Student: The target is a polymerase beta nucleotidyltransferase domain-containing protein from the Bacteroidota/Chlorobiota group.

Target sequence: MNEFGITDSHLHIIRSIFKQYQAINKVLIYGSRAKGNYSERSDVDLVICDTTFDRKTIGKILLAINNSDFPYTVDLQIMENIKNKNLQEHIKRVGKEFYTKM

Starting minibinder: SDEEIAEAIYEALKNKIRHLLKEFVENFDDLEKQKEILEQLEEYAEEYGRKKKSGEYKLLSDSQLDFIERFLKMNIKHKRRFIEEAEEENQ

This is the structural model for those sequences.
Amino acid sequence: MNEFGITDSHLHIIRSIFKQYQAINKVLIYGSRAKGNYSERSDVDLVICDTTFDRKTIGKILLAINNSDFPYTVDLQIMENIKNKNLQEHIKRVGKEFYTKM
Amino acid sequence: SDEEIAEAIYEALKNKIRHLLKEFVENFDDLEKQKEILEQLEEYAEEYGRKKKSGEYKLLSDSQLDFIERFLKMNIKHKRRFIEEAEEENQ
């Protein structure tokens, strides 16, 4: 169980999906799980950094996650698509590394 | 057994939702079709709510019922966002 309330086995599921996409270099977690005030019912709020995708590819990534055994609901966004300034500041303030391609 | 029946129902609910999500992705170049699929997903969410209230899913655990509800809400949110962004690109 990591600081975000996610087991290593569950992390492996979703990180393995990200690894299949060469353009994904960095994913941050934000929201309650990054702040440490989460519950078991909390979403996993993720943002892909330093790249963008067309709508089809974003949809395929979400479909892969939703077809997997990952047991949490995932909110997935692309950092460069976010226009809400308050959300941008929240991610900057509380965002933590969730996945980094090595 | 009741556990086997509950698991079958739970998987069927997830798979129906997953089927709509797959159809949405497959129609990436057809915004009007994607809007129709979102409407189907929203209608399914309403149907799920009615069936849950009527006791149709009484064999499912509270955790299973809650996951289906959150799964529907999150995916409707994502599909609304995709459509809104696509409409802005066409402006």
């Amino acid at each position: 169980m990591n600081e975000f309330g996610i087991t290593d086995s569950h992390l492996h599921i979703i990180r393995s999906i990200f690894k299949q996409y060469q353009a994904i270099n960095k994913v941050l977690i934000y929201g309650s799980r990054a702040k440490g005030n989460y519950s078991e019912r909390s979403d996993v709020d993720l943002v892909i950094c330093d790249t963008t995708f067309d709508r089809k590819t974003i949809g395929k990534i979400l479909l892969a996650i939703n077809n997997s055994d990952f047991p949490y609901t995932v909110d997935l966004q692309i950092m460069e698509n976010i226009k809400n300034k308050n959300l941008q500041e929240h991610i900057k303030r509380v965002g933590k590394e969730f996945y980094t391609k090595m | 057994s009741d556990e086997e029946i509950a698991e079958a129902i739970y998987e069927a609910l997830k798979n129906k939702i997953r089927h709509l999500l797959k159809e949405f992705v497959e129609n990436f170049d057809d915004l009007e079709k994607q809007k129709e699929i979102l409407e189907q997903l929203e209608e399914y969410a309403e149907e799920y709510g009615r069936k849950k209230k009527s006791g149709e899913y009484k064999l499912l655990s509270d955790s299973q019922l809650d996951f289906i509800e959150r799964f529907l809400k999150m995916n409707i949110k994502h599909k609304r966002r995709f459509i809104e962004e696509a409409e802005e690109e066409n402006q």

Tutor: Every structure and binding effect here is computed, not measured.

Student: The first step is L21V+K22R+R70P. Binder Leu21 touches target Asn66, Lys22 touches target Leu63, and Arg70 meets target Arg41 and hydrogen-bonds to Thr73. Beneficial, detrimental or neutral?

Tutor: Predicted to be severely detrimental. No reliable pose emerges. Proline probably disrupts the binder's third helix, though the swaps aren't separated.

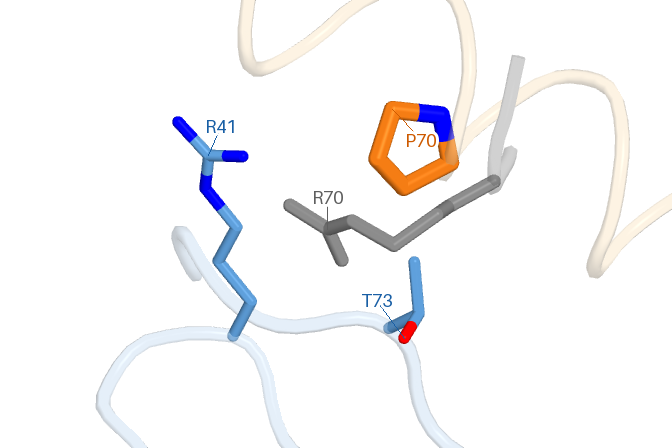
R70P near target Arg41 and Thr73, with the old side chain gray, the new one orange and target residues blue. Each close-up shows one of several predicted models, with close polar atoms joined by dashes; the discussion ignores those that don't recur across predictions.

Student: Still from the start, K22L+R70Q+A86Y, where Ala86 touches target Arg55. True or false: binding weakens?

Tutor: True, it is predicted to be far weaker. Leu22 and Tyr86 keep their predecessors' partners, while Gln70 bonds to the target's Arg41 backbone and merely touches Thr73. Losing positive charges may hurt, but the contacts don't explain so large a drop.

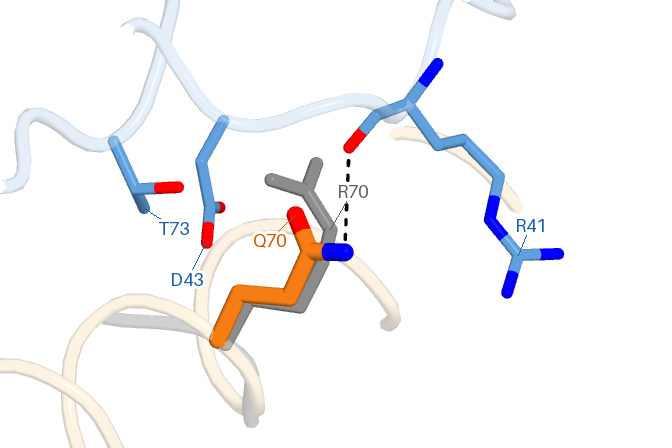
R70Q beside target Arg41, Asp43 and Thr73.

Student: Binder Asp66 salt-bridges target Arg41, Asn75 hydrogen-bonds to target Asn66, and His78 touches target Leu62 and bonds to Asp75 and the Leu76 backbone. Does D66I+N75V+H78L damage the interface?

Tutor: Yes, predicted binding suffers badly, with no trustworthy pose. These greasy side chains cannot hydrogen-bond, which probably leaves polar target groups unsatisfied.

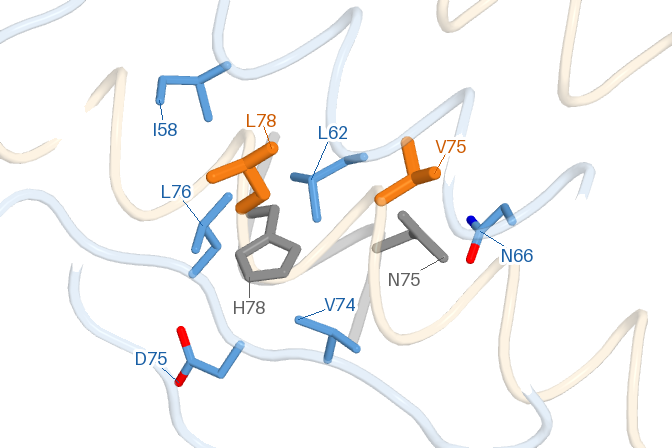
H78L and N75V near target Leu62, Asn66, Asp75 and Leu76.

Student: R70K+K79M revisits Arg70, along with Lys79, which has no steady target contact. Would it bind any differently?

Tutor: Yes, more strongly in the prediction, so it becomes the incumbent. Lys70 bonds to the target's Arg41 backbone and touches Thr73; Met79 makes no lasting contact. Binder Leu21 shifts onto target Leu62 and Leu63, while His78 loses its bond to target Asp75. Better hydrophobic seating may help, but neither swap can be credited alone.

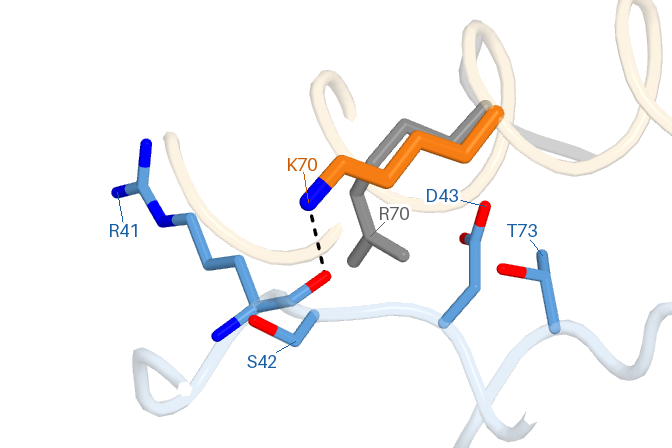
R70K beside target Arg41, Ser42, Asp43 and Thr73.

Student: K70N+R81Y replaces that lysine and Arg81, which salt-bridges target Asp75, bonds to the Leu76 backbone and touches Gln77. Any penalty?

Tutor: Yes, a large predicted penalty. Asn70 keeps only the contact with target Thr73, and Tyr81 bonds to target Asn81 instead. Leaving target Asp75 without its arginine is a plausible cause.

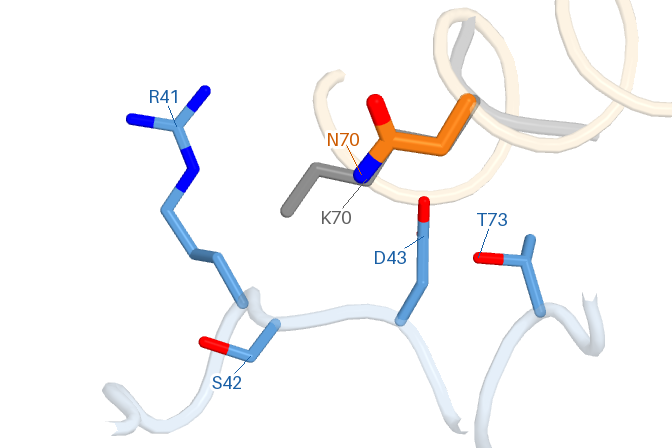
K70N near target Arg41, Asp43 and Thr73.

Student: How would you label K22R+F67W+H78R? Lys22 rests on target Leu63, Phe67 on target Tyr72 and Thr73, and His78 on target Leu62 and Asp75, bonding to the Leu76 backbone.

Tutor: Neutral, as predicted, so the incumbent stays. Arg22 only grazes the target, but Trp67 adds target Pro71, and Arg78 bonds to target Asn66 and the Val74 backbone. Gains and losses may cancel.

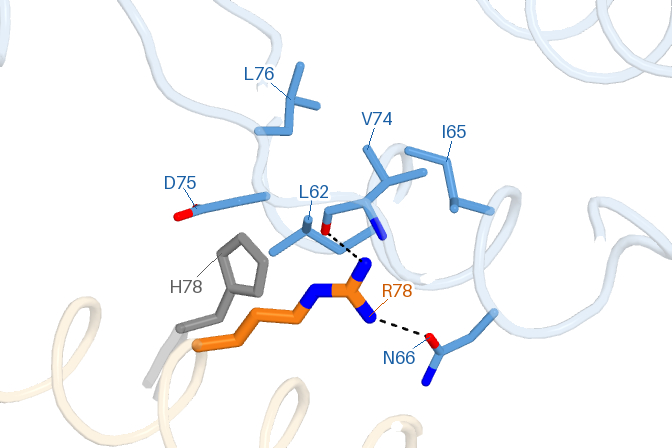
H78R among target Leu62, Asn66, Val74, Asp75 and Leu76.

Student: H78Q+R81M+E89D changes both residues bonded to the target's Leu76 backbone, plus Glu89, which salt-bridges target Arg55. Is it true that this weakens binding?

Tutor: True, by a wide computed margin. Gln78 bonds to target Asp75, but Met81 hardly reaches target Gln77, and the shorter Asp89 only brushes target Arg55. The lost salt bridges and backbone bonds probably matter.

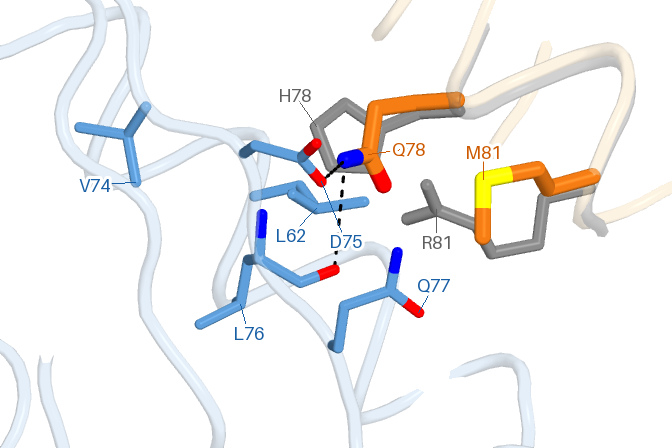
H78Q and R81M near target Leu62, Asp75, Leu76 and Gln77.

Student: Val25 sits against target Gly59, and Arg81 pairs with target Asp75. Would V25L+R81T harm the interface?

Tutor: Yes, modelled binding suffers greatly. Leu25 additionally reaches target Leu63, but Thr81 has no steady partner. Threonine seems too short, and lacks the charge, to stand in for arginine.

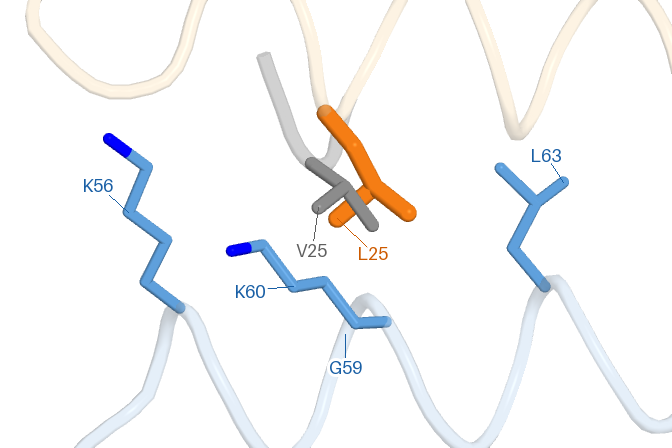
V25L near target Gly59 and Leu63.

Student: F71I+R81L alters that arginine and Phe71, which lies on target Asn66 and Thr73. Any difference from the incumbent?

Tutor: Yes, far weaker predicted binding, without a dependable pose. Leucine cannot form a salt bridge, and isoleucine may not fill the ring's space.

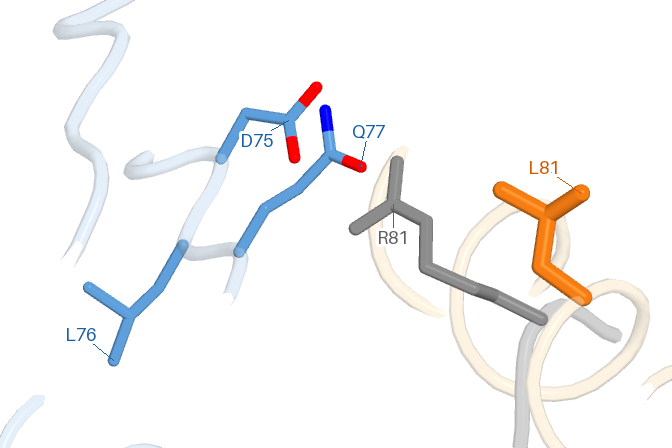
R81L laid onto the earlier pose, near target Asp75, Leu76 and Gln77.

Student: Leu21 touches target Leu62 and Leu63, binder Asp66 pairs with target Arg41, and Phe67 lies on target Tyr72 and Thr73. Is there a cost to L21P+D66Y+F67Y?

Tutor: Yes, a heavy predicted cost. The pose shifts: Tyr66 bonds to the target's Pro71 backbone, Pro21 and Tyr67 make only glancing contact, and binder Arg18 loses target Asn66 and Asn67. Proline may distort the first helix, and losing the salt bridge could add to that.

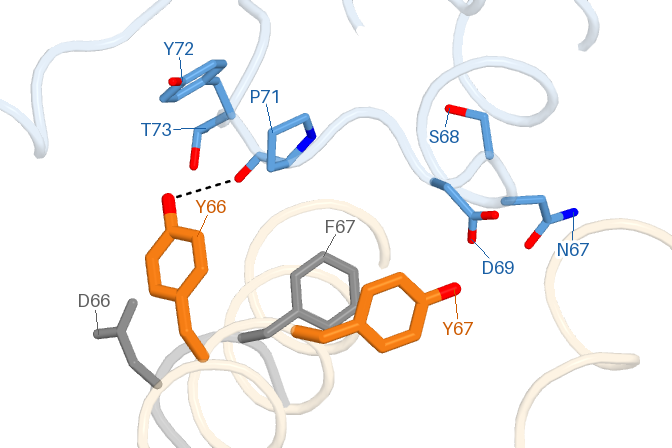
D66Y and F67Y near target Asn67, Pro71, Tyr72 and Thr73, with the old binder laid onto the new pose.

Student: L21F+I68V+N90Q changes the same leucine, plus Ile68 and Asn90, neither in steady contact with the target. Which label fits?

Tutor: Beneficial in the prediction, and this is the new incumbent. Phe21 keeps target Leu62 and Leu63, while Val68 and Gln90 stay off the interface. The larger ring plausibly covers those leucines better, though it isn't tested alone.

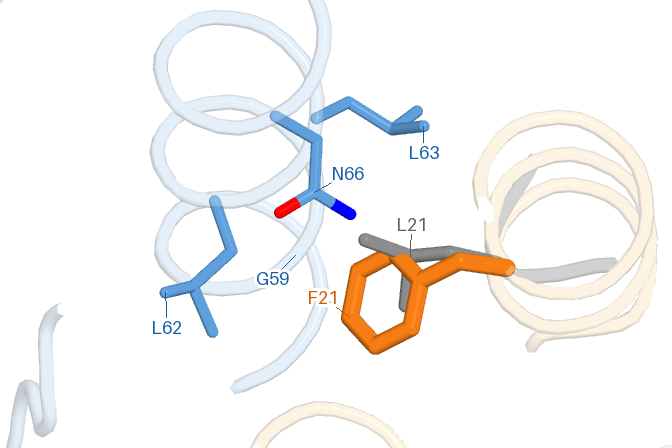
L21F near target Gly59, Leu62, Leu63 and Asn66.

Student: I37V+V68I+E84K involves only residues without steady target contacts. True or false: it binds more weakly?

Tutor: False; predicted binding barely shifts, and the incumbent stands. The replacements make no steady contacts either. Restoring Ile68 without apparent cost suggests Val68 contributed little to the previous gain.

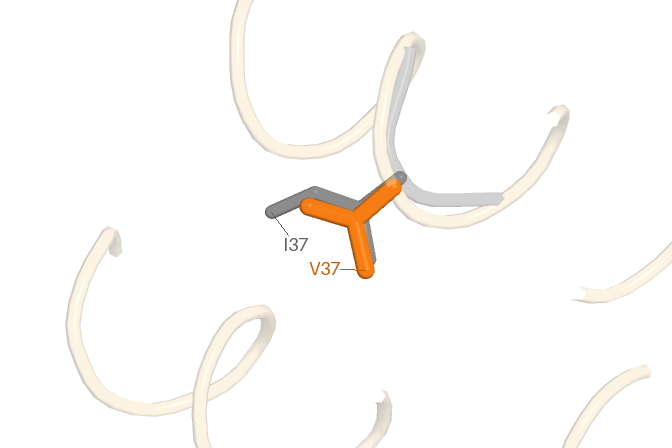
I37V, with no target residue close enough to draw.

Student: Phe28 touches target Arg55 and Lys56, binder Asp66 salt-bridges target Arg41, and Glu85 touches target Arg55. Does F28T+D66E+E85K do damage?

Tutor: No, binding is expected to hold, though the swaps aren't kept. All retain their partners, and Thr28 adds a backbone hydrogen bond to target Arg55. Glutamate preserves the salt bridge, which may explain the tolerance at binder position 66.

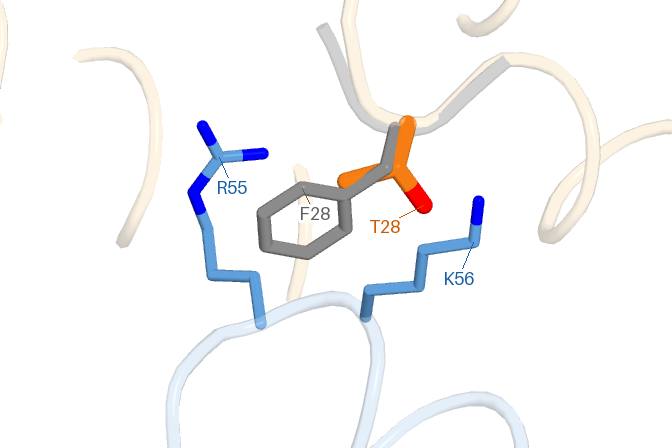
F28T beside target Arg55 and Lys56.

Student: Ile5, His19 and Gln90 have no steady target partners. Would I5E+H19E+Q90N change binding?

Tutor: Essentially not, by the prediction, so the incumbent remains. The new residues also stay off the interface. Reverting to Asn90 costs nothing evident, further pointing to Phe21 behind the earlier gain.

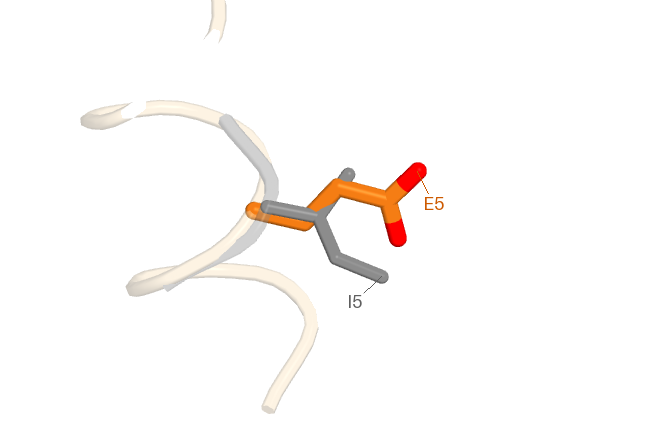
I5E, with no target residue near enough to show.

Student: Binder Asn75 bonds to target Asn66, and Arg81 still pairs with target Asp75. Any penalty from N75E+R81Q?

Tutor: Yes, a clear predicted penalty. Glu75 keeps its bond, but Gln81 bonds only to target Gln77, and binder Asp66 loses its salt bridge. Neutral glutamine apparently cannot replace the charge pairing.

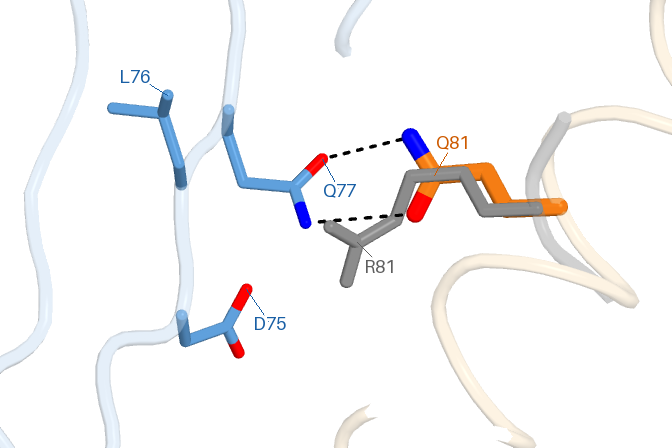
R81Q near target Asp75, Leu76 and Gln77.

Student: Lys70 bonds to the target's Arg41 backbone, close to that residue's like charge. Lys77 salt-bridges target Asp75, and Phe82 covers target Ile58 and Gly59. How do you label K70E+K77L+F82L?

Tutor: Neutral in the prediction, and not carried forward. Glu70 sits near another like charge, target Asp43, and Leu77 scarcely touches target Asp75. Leu82 and binder residues 28 and 34 gain hydrogen bonds to target Arg55, perhaps compensating. So neither lysine looks indispensable.

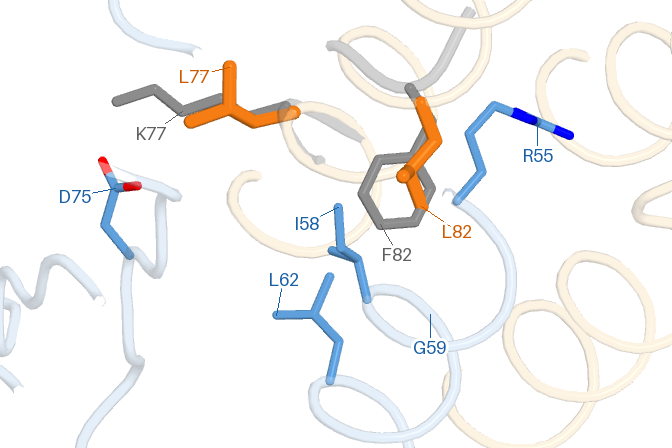
F82L and K77L near target Arg55, Ile58, Gly59 and Asp75.

Student: F21L+N75V+R81Q changes the ring on target Leu62 and Leu63, the asparagine bonded to target Asn66, and the arginine on target Asp75. True or false: binding weakens?

Tutor: True, it is predicted to be plainly weaker. Leu21 touches target Leu63 and Asn66 but not Leu62, Val75 loses the hydrogen bond, and Gln81 again bonds only to target Gln77. R81Q, shared with the earlier N75E variant, is the common suspect.

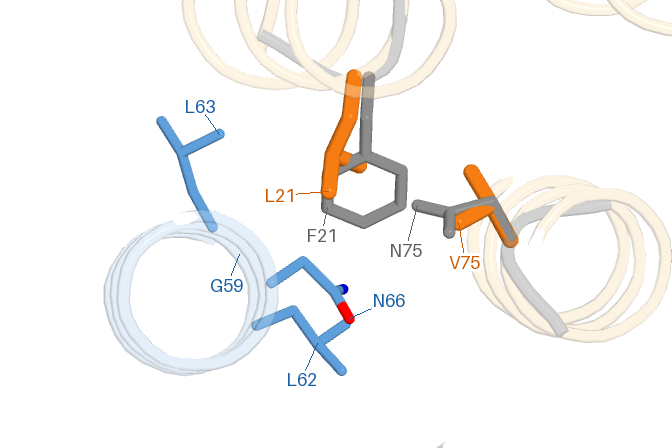
F21L and N75V near target Leu62, Leu63 and Asn66.

Student: Which design comes out best, and what does this target want?

Tutor: The best carries L21F+I68V+R70K+K79M+N90Q, with a confidently modelled interface and far better predicted binding than the start.

Final sequence: SDEEIAEAIYEALKNKIRHLFKEFVENFDDLEKQKEILEQLEEYAEEYGRKKKSGEYKLLSDSQLDFVEKFLKMNIKHMRRFIEEAEEEQQ

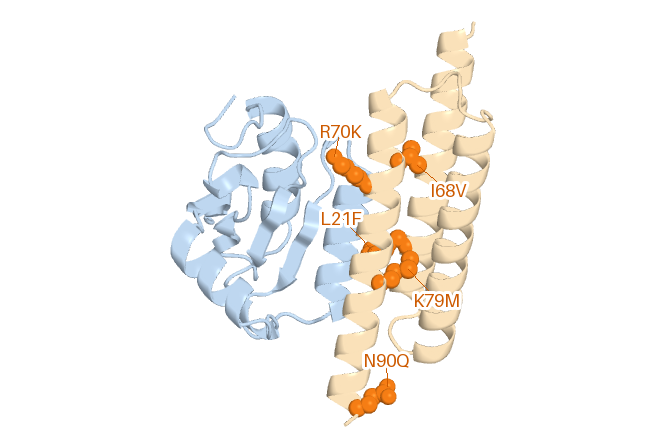
The final complex, target pale blue and binder pale orange, with side chains that differ from the start as orange spheres.

Tutor: The predictions favor hydrophobic cover for the target's helix: Phe21 on Leu62 and Leu63, Val25 on Gly59, and Phe82, or possibly leucine, on Ile58. Binder Arg18 bonds to the target's Asn66 backbone. Aromatic residues at binder positions 67 and 71 lie against target Thr73, with Met74 alongside.

They also favor Arg81 facing target Asp75. Every design replacing it fares worse, although other swaps always accompany that change. Binder position 66 appears to suit an acid for target Arg41, and positions 75 and 78 suit hydrogen-bonding side chains for target Asn66 and the nearby strand. Lysine serves at binder position 70, with some latitude, and the tested positions away from the interface seem permissive.

The predictions argue against prolines in the binding helices, uncharged replacements for Arg81, and making the polar contacts greasy all at once.